The target was a DUF3263 domain-containing protein from an unclassified Aeromicrobium. Its binding site combined helical surface with neighboring loops, offering both nonpolar side chains and polar groups.

Target sequence: MTAEDAVDETQDVEPTSRPRDVITESDHELIKIWSQAWRYPGMRNAKVMEVTGLSVTRAAQRLNELIDMPEALAAHPVEVNRLQRIRRKVPATVTGP

The binder was an antibody Fv with a heavy chain (HC) and a light chain (LC), each numbered sequentially rather than by an antibody scheme.

Starting sequences: VH: DVQLQESGPSLVKPSQTLSLTCSVTGDSISNKLWSWIRKFPGNRLEYMGYVDRYGSTGYNPSLKSRISITRDTSKNQYYLDLNSVTTEDTATYYCANFLLDYWGQGTLVTVSA VL: DIVLTQSPATLSVTPGNSVSLSCRASQSVEDDLHWYQQKSHESPRLLIKYAGLRESGIPSRFRGRGRGTRFRLSINSVETEDFGMYFCQQSQEQLATFGGGTKLEIK

Here is the predicted structure of the unmutated complex.
């Protein structure tokens, strides 16, 4: 068992068993949580992992996919617009807690 | 309500594979991250690794070539396999959630000829 | 790899007196520093999260402070049930690391 098992061909891609244009309940929560102001960035990361079941790094990858989806913008217009602005200033991967 | 319980052998011979099970009750393992930690004689704690909801893992680099963490959602269990053990792997092994706020009781595994 | 150094290794105290335990990180962990208690034959118990936030059910005599690389856990008026091991743990990185521990024992 190796890092390849943890970061195999799916490093930047969600499993194919879930259609890309389907937004789940955990996806809605991820958008809401990430867009909030957090006094402790580590608490945001913990909450993100709790609701998604993913490491922060993988959850950030999913979030980047979500904020490009029309359905996400329709459901969370303020949050998605803000997150898109933040992405312009920060690389696609999470830079820290 | 959430409880974690380690099970497996208490004695393993050098060069063998140490295999442990964590049984989780009071919550489903399917959509969360789960961890293994060990405590050596002398009270040193070492984080071993985790498994996420899709079965992807992150491992302590010191164990990377020897460790495997897997899960079986139908049994609500996740597992640790540690290959090629030596006496230096003697420790109390704990399962825990990723945030380390729920821990199992721990199980002592001795590696001895 | 973030190394957490705890001091002292052992701390002897008479119940009723107060103590302070130190944890130093080799690089900044910001607020991502947590404190655990472990008594003989028990699993670790989370006391303080994010440097200063007491976990539910933890007595107010336990207080944490610090940020960055230097952290302290204070126990005011130590009670007999407080004796045991204390560990700090960082969650700045996905793979946690722990300090070497401080043993709190009766004087």
């Amino acid at each position: 068992m190796t890092a390849e098992d943890a970061v195999d061909e799916t490093q930047d891609v969600e499993p194919t068993s879930r259609p890309r244009d389907v937004i789940t309940e955990s996806d809605h929560e991820l958008i809401k949580i990430w867009s909030q102001a957090w006094r402790y960035p580590g608490m945001r990361n913990a909450k993100v992992m709790e609701v998604t079941g993913l490491s922060v790094t993988r959850a950030a990858q999913r979030l980047n996919e979500l904020i490009d989806m029309p359905e996400a913008l329709a459901a969370h217009p303020v949050e998605v617009n803000r997150l898109q602005r933040i992405r312009r200033k920060v690389p696609a991967t999470v830079t820290g807690p | 309500d959430v409880q974690l319980q380690e099970s497996g052998p208490s004695l393993v011979k050098p060069s063998q594979t140490l295999s442990l099970t964590c049984s989780v009750t009071g919550d489903s393992i399917s959509n969360k991250l789960w961890s293994w930690i060990r405590k050596f004689p002398g009270n040193r704690l070492e984080y071993m690794g985790y498994v996420d909801r899709y079965g992807s893992t992150g491992y302590n680099p010191s164990l990377k070539s020897r460790i495997s963490i897997t899960r079986d959602t139908s049994k609500n269990q996740y597992y640790l396999d540690l290959n090629s053990v030596t006496t230096e792997d003697t420790a109390t092994y704990y399962c825990a959630n990723f945030l380390l706020d729920y821990w199992g009781q721990g199980t002592l595994v001795t590696v001895s000829a | 790899d973030i190394v957490l150094t705890q001091s002292p290794a052992t701390l002897s105290v008479t119940p009723g007196n107060s103590v302070s335990l130190s944890c130093r990180a080799s690089q900044s962990v910001e607020d991502d520093l947590h404190w655990y208690q472990q008594k003989s034959h028990e699993s670790p118990r989370l006391l303080i999260k994010y440097a200063g936030l007491r976990e539910s059910g933890i007595p107010s005599r336990f207080r944490g402070r610090g940020r960055g690389t230097r952290f302290r856990l204070s126990i005011n008026s130590v009670e007999t049930e407080d004796f045991g091991m204390y560990f700090c743990q960082q969650s700045q990185e996905q793979l946690a690391t722990f300090g070497g521990g401080t043993k709190l024992e009766i004087k």

Initially, the HC loops covered target A46, M49, G53 and L54, and HC D52 formed a salt bridge with target R58. The LC lay against target Y40, G42 and M43 and hydrogen-bonded to target T57. Each mutant was made from the best design so far, called the working design. All structures and binding effects came from computation, not from measurement.

## Mutant 1: HC 31 and 50

Changing N to F at HC position 31 and Y to Q at HC position 50 left predicted affinity about the same. In CDR-H1, F31 lacked the asparagine's backbone hydrogen bond to target G53, while Q50 in CDR-H2 gave up a faint contact with target S55. The pose shifted, and LC Q94 lost its bond to target T57. The contacts did not explain why these losses were tolerated. Neither mutation was kept.

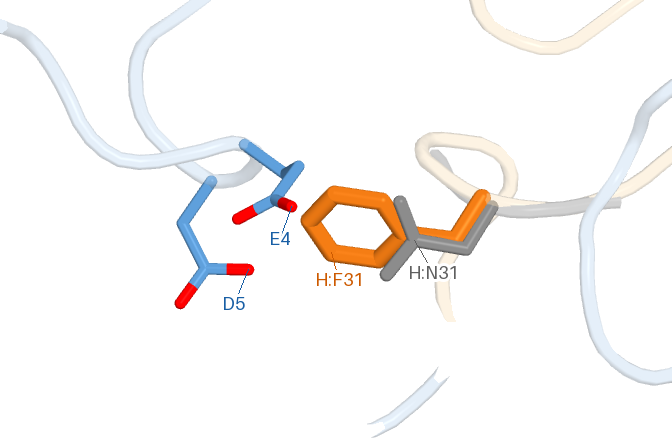
N to F at HC position 31, with the old binder overlaid on the new pose, the old side chain gray, the new one orange, and target E4 and D5 blue. The close-ups each come from a single predicted structure, whose polar contacts are dashed; the text follows the consensus of the predictions, so the two can differ.

## Mutant 2: HC 56

With S to Y at HC position 56, computed binding went down sharply. This CDR-H2 serine had only grazed target R58, and the mutant could not be placed reliably on the target. An aromatic ring may have been too bulky here, and the serine stayed.

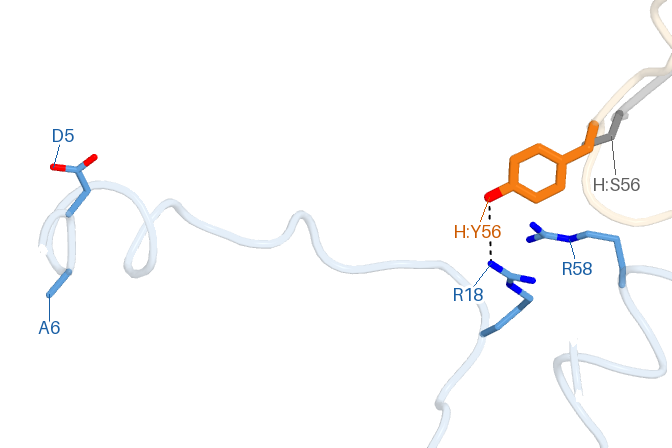
S to Y at HC position 56, with target D5, A6, R18 and R58.

## Mutant 3: LC 32 and 53

The pair D to Y at LC position 32 and L to R at LC position 53 came out far behind in the prediction and was discarded. D32 in CDR-L1 had brushed target G42, and L53 in CDR-L2 had rested against target Y40 and M43. No dependable pose emerged. A charge on that largely nonpolar patch, or extra bulk beside it, could have been responsible.

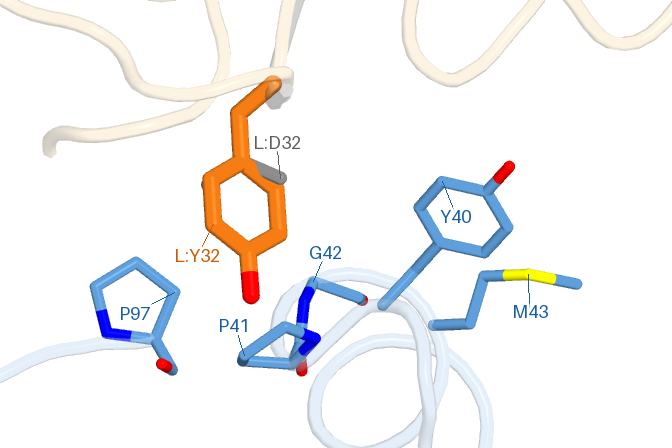
D to Y at LC position 32, overlaid on the earlier pose, with target Y40, P41, G42 and M43.

## Mutant 4: HC 32 and 56

Combining K to Y at HC position 32 with S to Y at HC position 56 was expected to reduce affinity greatly. K32 in CDR-H1 had made only marginal contact with target G53. The binding geometry was again uncertain, and the tyrosine at 56 had been enough to cause that in mutant 2. The working design was unchanged.

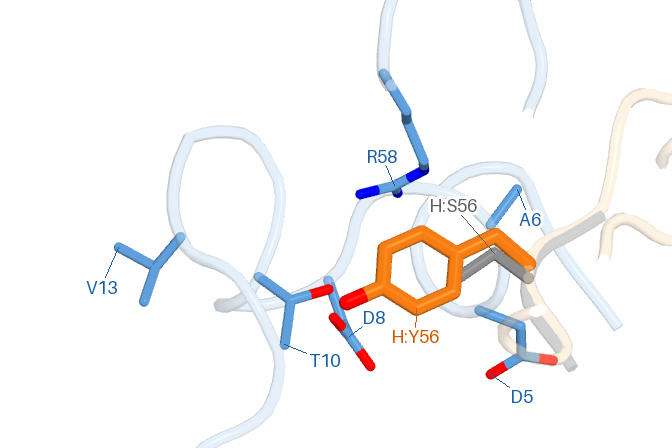
S to Y at HC position 56, overlaid on the earlier pose, with target residues including D8, V13 and R58.

## Mutant 5: HC 50 and 54

For Y to F at both HC positions 50 and 54, the predicted effect was negative. In CDR-H2, Y50 had skimmed target S55 and Y54 had leaned on target L54. Neither had shown a hydrogen bond to the target, so the contacts did not explain why removing their hydroxyls left the pose uncertain. Both tyrosines stayed.

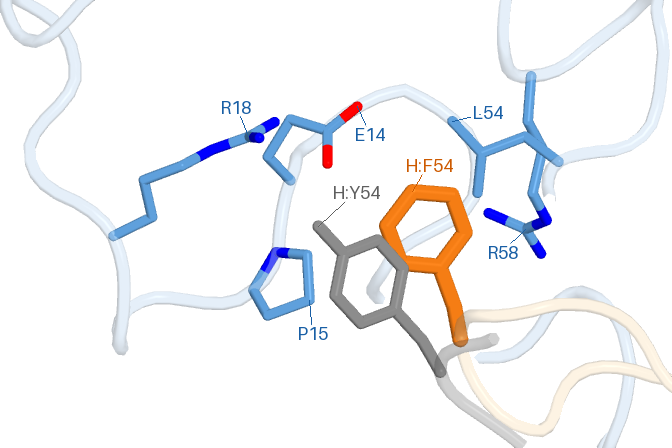
Y to F at HC position 54, overlaid on the earlier pose, with target R18, L54 and R58.

## Mutant 6: HC 53

Predicted affinity was higher after R to K at HC position 53. This CDR-H2 lysine preserved the arginine's hydrogen bonds to the backbone of target T52 and G53 and its packing against target G53 and L54. In a shifted pose, it also pressed against target T52. The slimmer side chain, carrying the same charge, may have fitted the end of the helix more closely. This mutant became the working design.

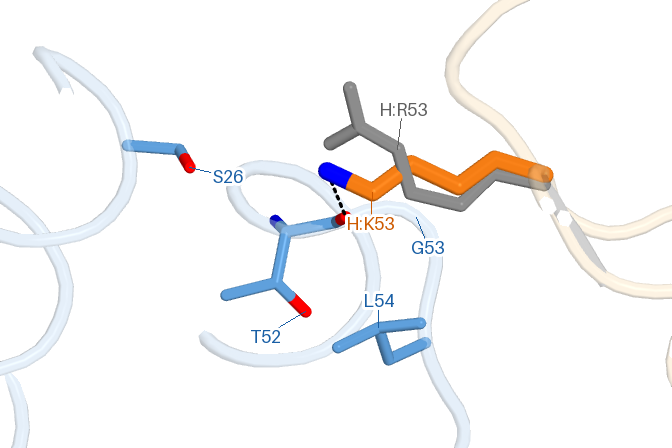
R to K at HC position 53, with target S26, T52, G53 and L54.

## Mutant 7: HC 52 and LC 94

Computed binding went up with D to E at HC position 52 and Q to D at LC position 94. In CDR-H2, E52 retained the contact with target L54 and the salt bridge to target R58. It also packed against that arginine and hydrogen-bonded to both the backbone and side chain of target S55, probably because the extra methylene extended the carboxylate's reach.

In CDR-L3, D94 kept a hydrogen bond to target T57 but lost the glutamine's bond to target S55. As the pose moved, HC L33 reached target S55 and HC Y54 reached target S17 and R18, while HC K53 released target T52 and L54. Both mutations were carried forward, their separate contributions unknown.

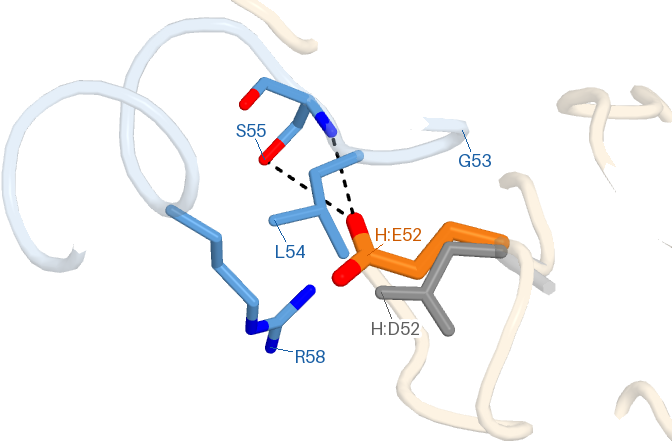
D to E at HC position 52, with the old binder overlaid on the new pose beside target G53, L54, S55 and R58.

## Mutant 8: HC 56 and LC 53

Together, S to D at HC position 56 and L to F at LC position 53 were expected to enhance affinity. HC S56 by now lay against target R58, and aspartate added a salt bridge to that contact. LC L53 had been packing only against target Y40, whereas phenylalanine spanned both Y40 and M43. Charge pairing and broader nonpolar coverage were both plausible causes, and both mutations entered the working design.

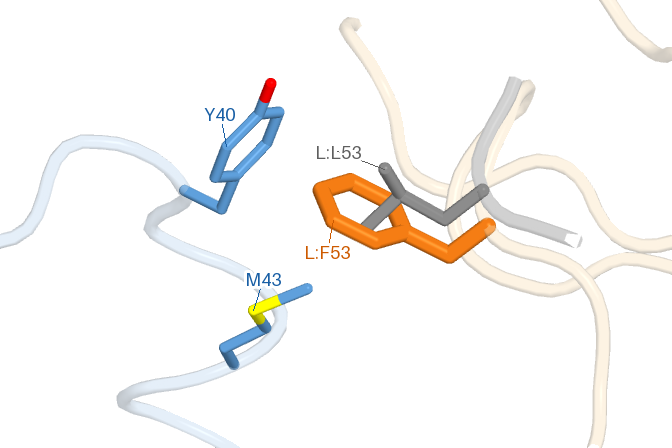
L to F at LC position 53, with target Y40 and M43.

## Mutant 9: HC 50 and 98

Y to W at HC position 50, with F to L at HC position 98, had a strongly negative predicted effect. W50 still met target S55, and L98 in CDR-H3 still met target M49. However, HC E52 lost its hydrogen bonds to target S55 and its packing against target R58. The large indole may have disturbed this nearby network, though the smaller leucine could also have mattered. Both were dropped.

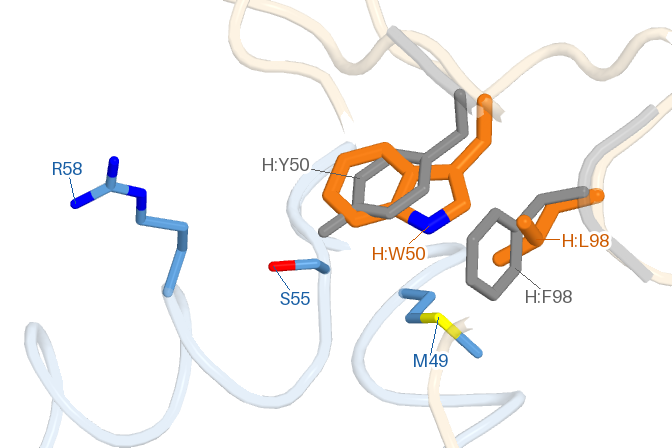
Y to W at HC position 50 and F to L at HC position 98, with target M49, S55 and R58.

## Mutant 10: HC 31 and LC 50

The mutant with N to D at HC position 31 and Y to M at LC position 50 came out roughly level in the prediction. HC 31 remained peripheral. In CDR-L2, methionine still touched target G42 but lost the tyrosine's hydrogen bond to that backbone and its contact with target M43. A shifted pose may have compensated, as HC Y50 and D56 gained hydrogen bonds to target S55 and T16, respectively, and HC Y54 met target P19. The pair was not adopted.

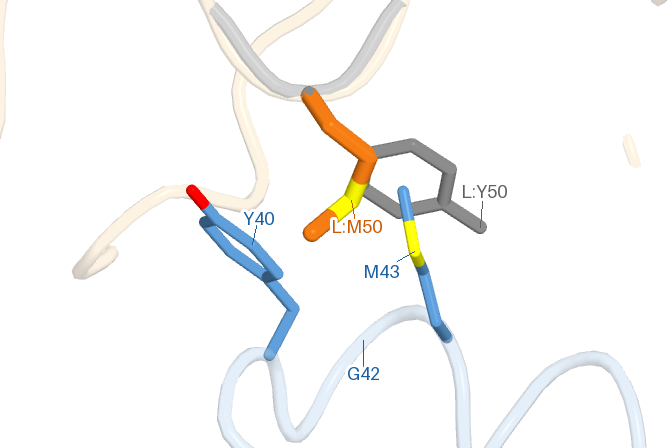
Y to M at LC position 50, with the old binder overlaid on the new pose beside target Y40, G42 and M43.

## Mutant 11: HC 54 and LC 32

After Y to F at HC position 54 and D to V at LC position 32, predicted affinity was lower. HC F54 stayed against target R18 and L54 and exchanged target S17 for T16. LC V32, like the aspartate, scarcely reached target G42, but LC Y50 lost its hydrogen bond there. Either mutation could have carried the cost, and neither was retained.

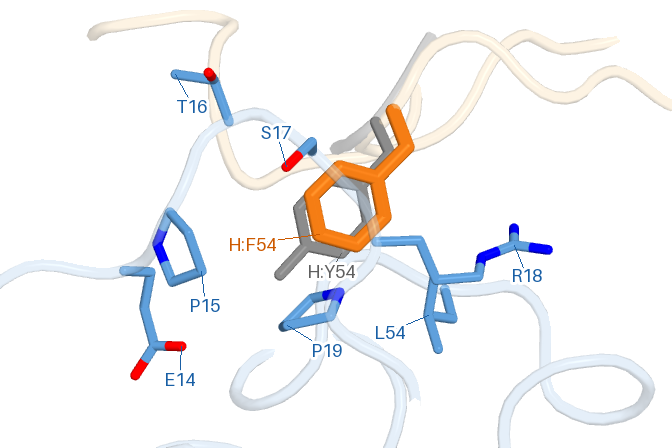
Y to F at HC position 54, with target T16, S17, R18 and L54.

## Mutant 12: LC 31 and 50

Changing D to S at LC position 31 and Y to M at LC position 50 sent computed binding down. In CDR-L1, S31 largely withdrew from target Y40. LC M50 covered target G42 and M43 but could not replace the tyrosine's hydrogen bond. Unlike in mutant 10, no new contacts appeared elsewhere, which may explain the difference. The working design stood.

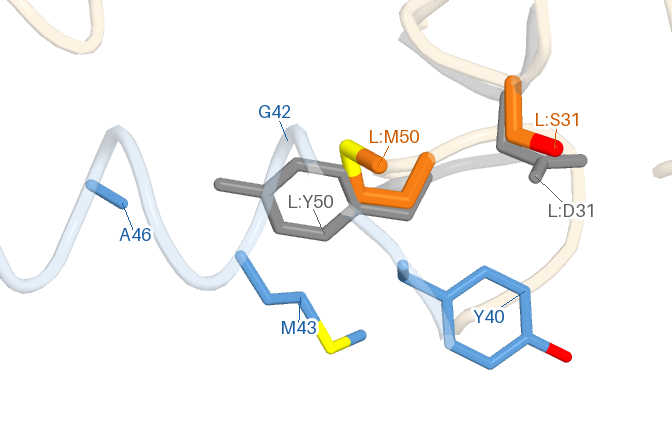
Y to M at LC position 50 and D to S at LC position 31, with target Y40, G42, M43 and A46.

## Mutant 13: HC 50 and LC 31

With Y to K at HC position 50 and D to K at LC position 31, predicted affinity was much lower. LC K31 maintained contact with target Y40, but HC K50 hardly reached target S55. Target R58 lost its packing with HC E52 and its hydrogen bond to the HC T57 backbone, and LC D94 lost its bond to target T57. Added positive charge near the arginine may have unsettled this region. The mutant was set aside.

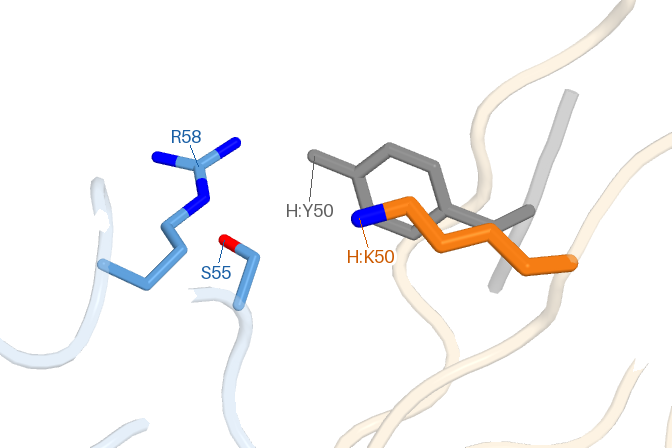
Y to K at HC position 50, with target S55 and R58.

## Mutant 14: HC 33

The single mutation L to F at HC position 33 fell far behind in the prediction. This CDR-H1 leucine had nestled among target M49, G53, L54 and S55, and phenylalanine yielded no trustworthy pose. The space was probably too tight for a rigid ring, and leucine remained.

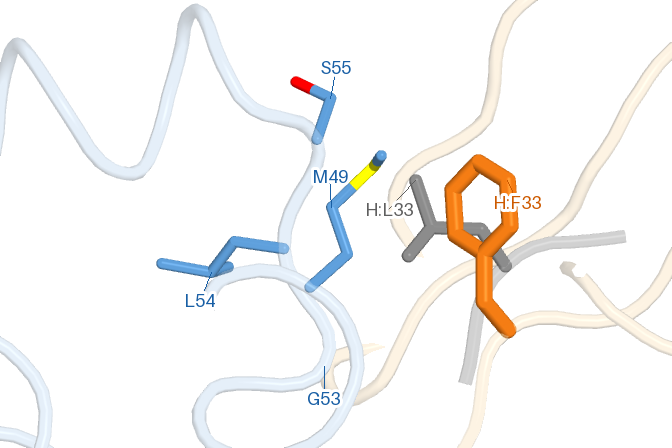
L to F at HC position 33, with target M49, G53, L54 and S55.

## Mutant 15: HC 31 and 33

N to D at HC position 31, paired with L to G at HC position 33, had an essentially neutral predicted effect. HC D31 stayed at the rim, and glycine reduced the leucine's contacts to a light touch on target G53. Meanwhile, HC F98 gained target L54 and S55, and HC L99 gained target M49. CDR-H3 thus seemed able to make up for the missing side chain. Neither mutation was carried forward.

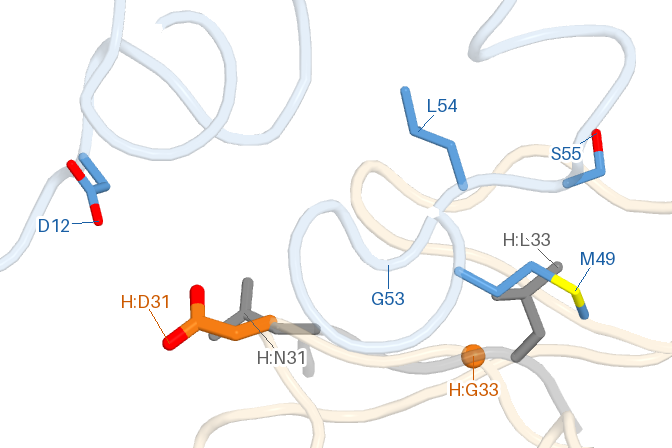
L to G at HC position 33 and N to D at HC position 31, with target M49, G53, L54 and S55.

## Mutant 16: HC 30 and 52

When S to K at HC position 30 was joined by E to N at HC position 52, computed binding went down steeply. Neither residue at HC 30 made lasting contact with the target. The shorter, neutral N52 kept only target L54, losing the salt bridge to target R58 and the hydrogen bonds to target S55. In the altered pose, HC K53 and LC D94 regained earlier bonds, while HC T57 and LC D31 lost contacts. Removing the glutamate was the likelier cause, although it was not tested alone. Both mutations were rejected.

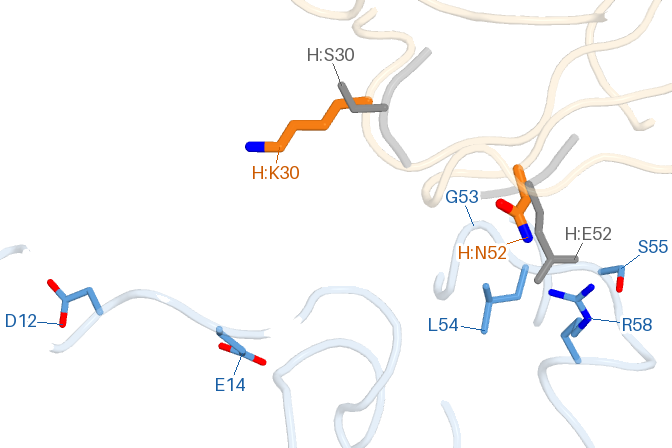
E to N at HC position 52 and S to K at HC position 30, with target G53, L54, S55 and R58.

## Mutant 17: LC 31

On its own, D to S at LC position 31 made little difference to predicted affinity. Serine lay against target Y40 as aspartate had, suggesting that the charge was dispensable. The decline in mutant 12 therefore probably involved LC M50, alone or in combination. The aspartate stayed.

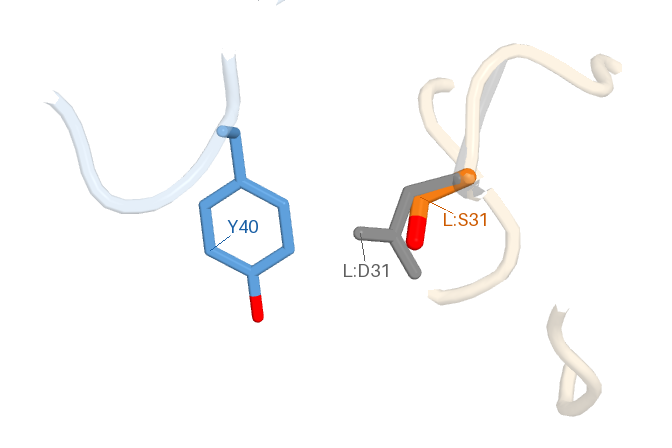
D to S at LC position 31, with target Y40.

## The final design and its lessons

Mutant 8 was the best overall, with predicted affinity far higher than at the start and a confidently modelled interface. It carried D to E at HC position 52, R to K at HC position 53, S to D at HC position 56, L to F at LC position 53 and Q to D at LC position 94.

Final sequences: VH: DVQLQESGPSLVKPSQTLSLTCSVTGDSISNKLWSWIRKFPGNRLEYMGYVEKYGDTGYNPSLKSRISITRDTSKNQYYLDLNSVTTEDTATYYCANFLLDYWGQGTLVTVSA VL: DIVLTQSPATLSVTPGNSVSLSCRASQSVEDDLHWYQQKSHESPRLLIKYAGFRESGIPSRFRGRGRGTRFRLSINSVETEDFGMYFCQQSQEDLATFGGGTKLEIK

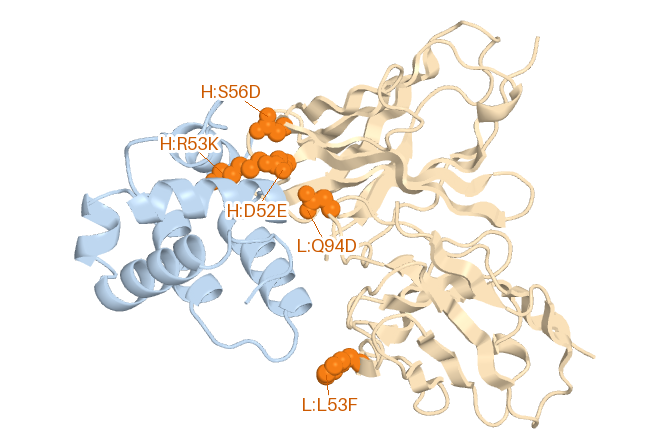
The whole final complex, with the target pale blue, the binder pale orange and the side chains that differ from the start as orange spheres.

The predictions favored acidic CDR-H2 residues around target R58: a glutamate at HC 52, long enough to bond to target S55 as well, and an aspartate at HC 56. They preferred lysine to arginine at HC 53, beside target G53, the only gain traced to a single mutation. On the LC, they favored aromatic F53 and Y50 over target Y40, G42 and M43, with D94 hydrogen-bonding to target T57. Nonpolar HC L33, F98 and L99 covered the surface around target A46 and M49, while position 31 on either chain tolerated some change.

The predictions argued against aromatic bulk at HC 33 or 56. With less certainty, since the mutations came in pairs, they also disfavored tryptophan or lysine at HC 50, phenylalanine at HC 54, arginine at LC 53 and removal of the acid at HC 52.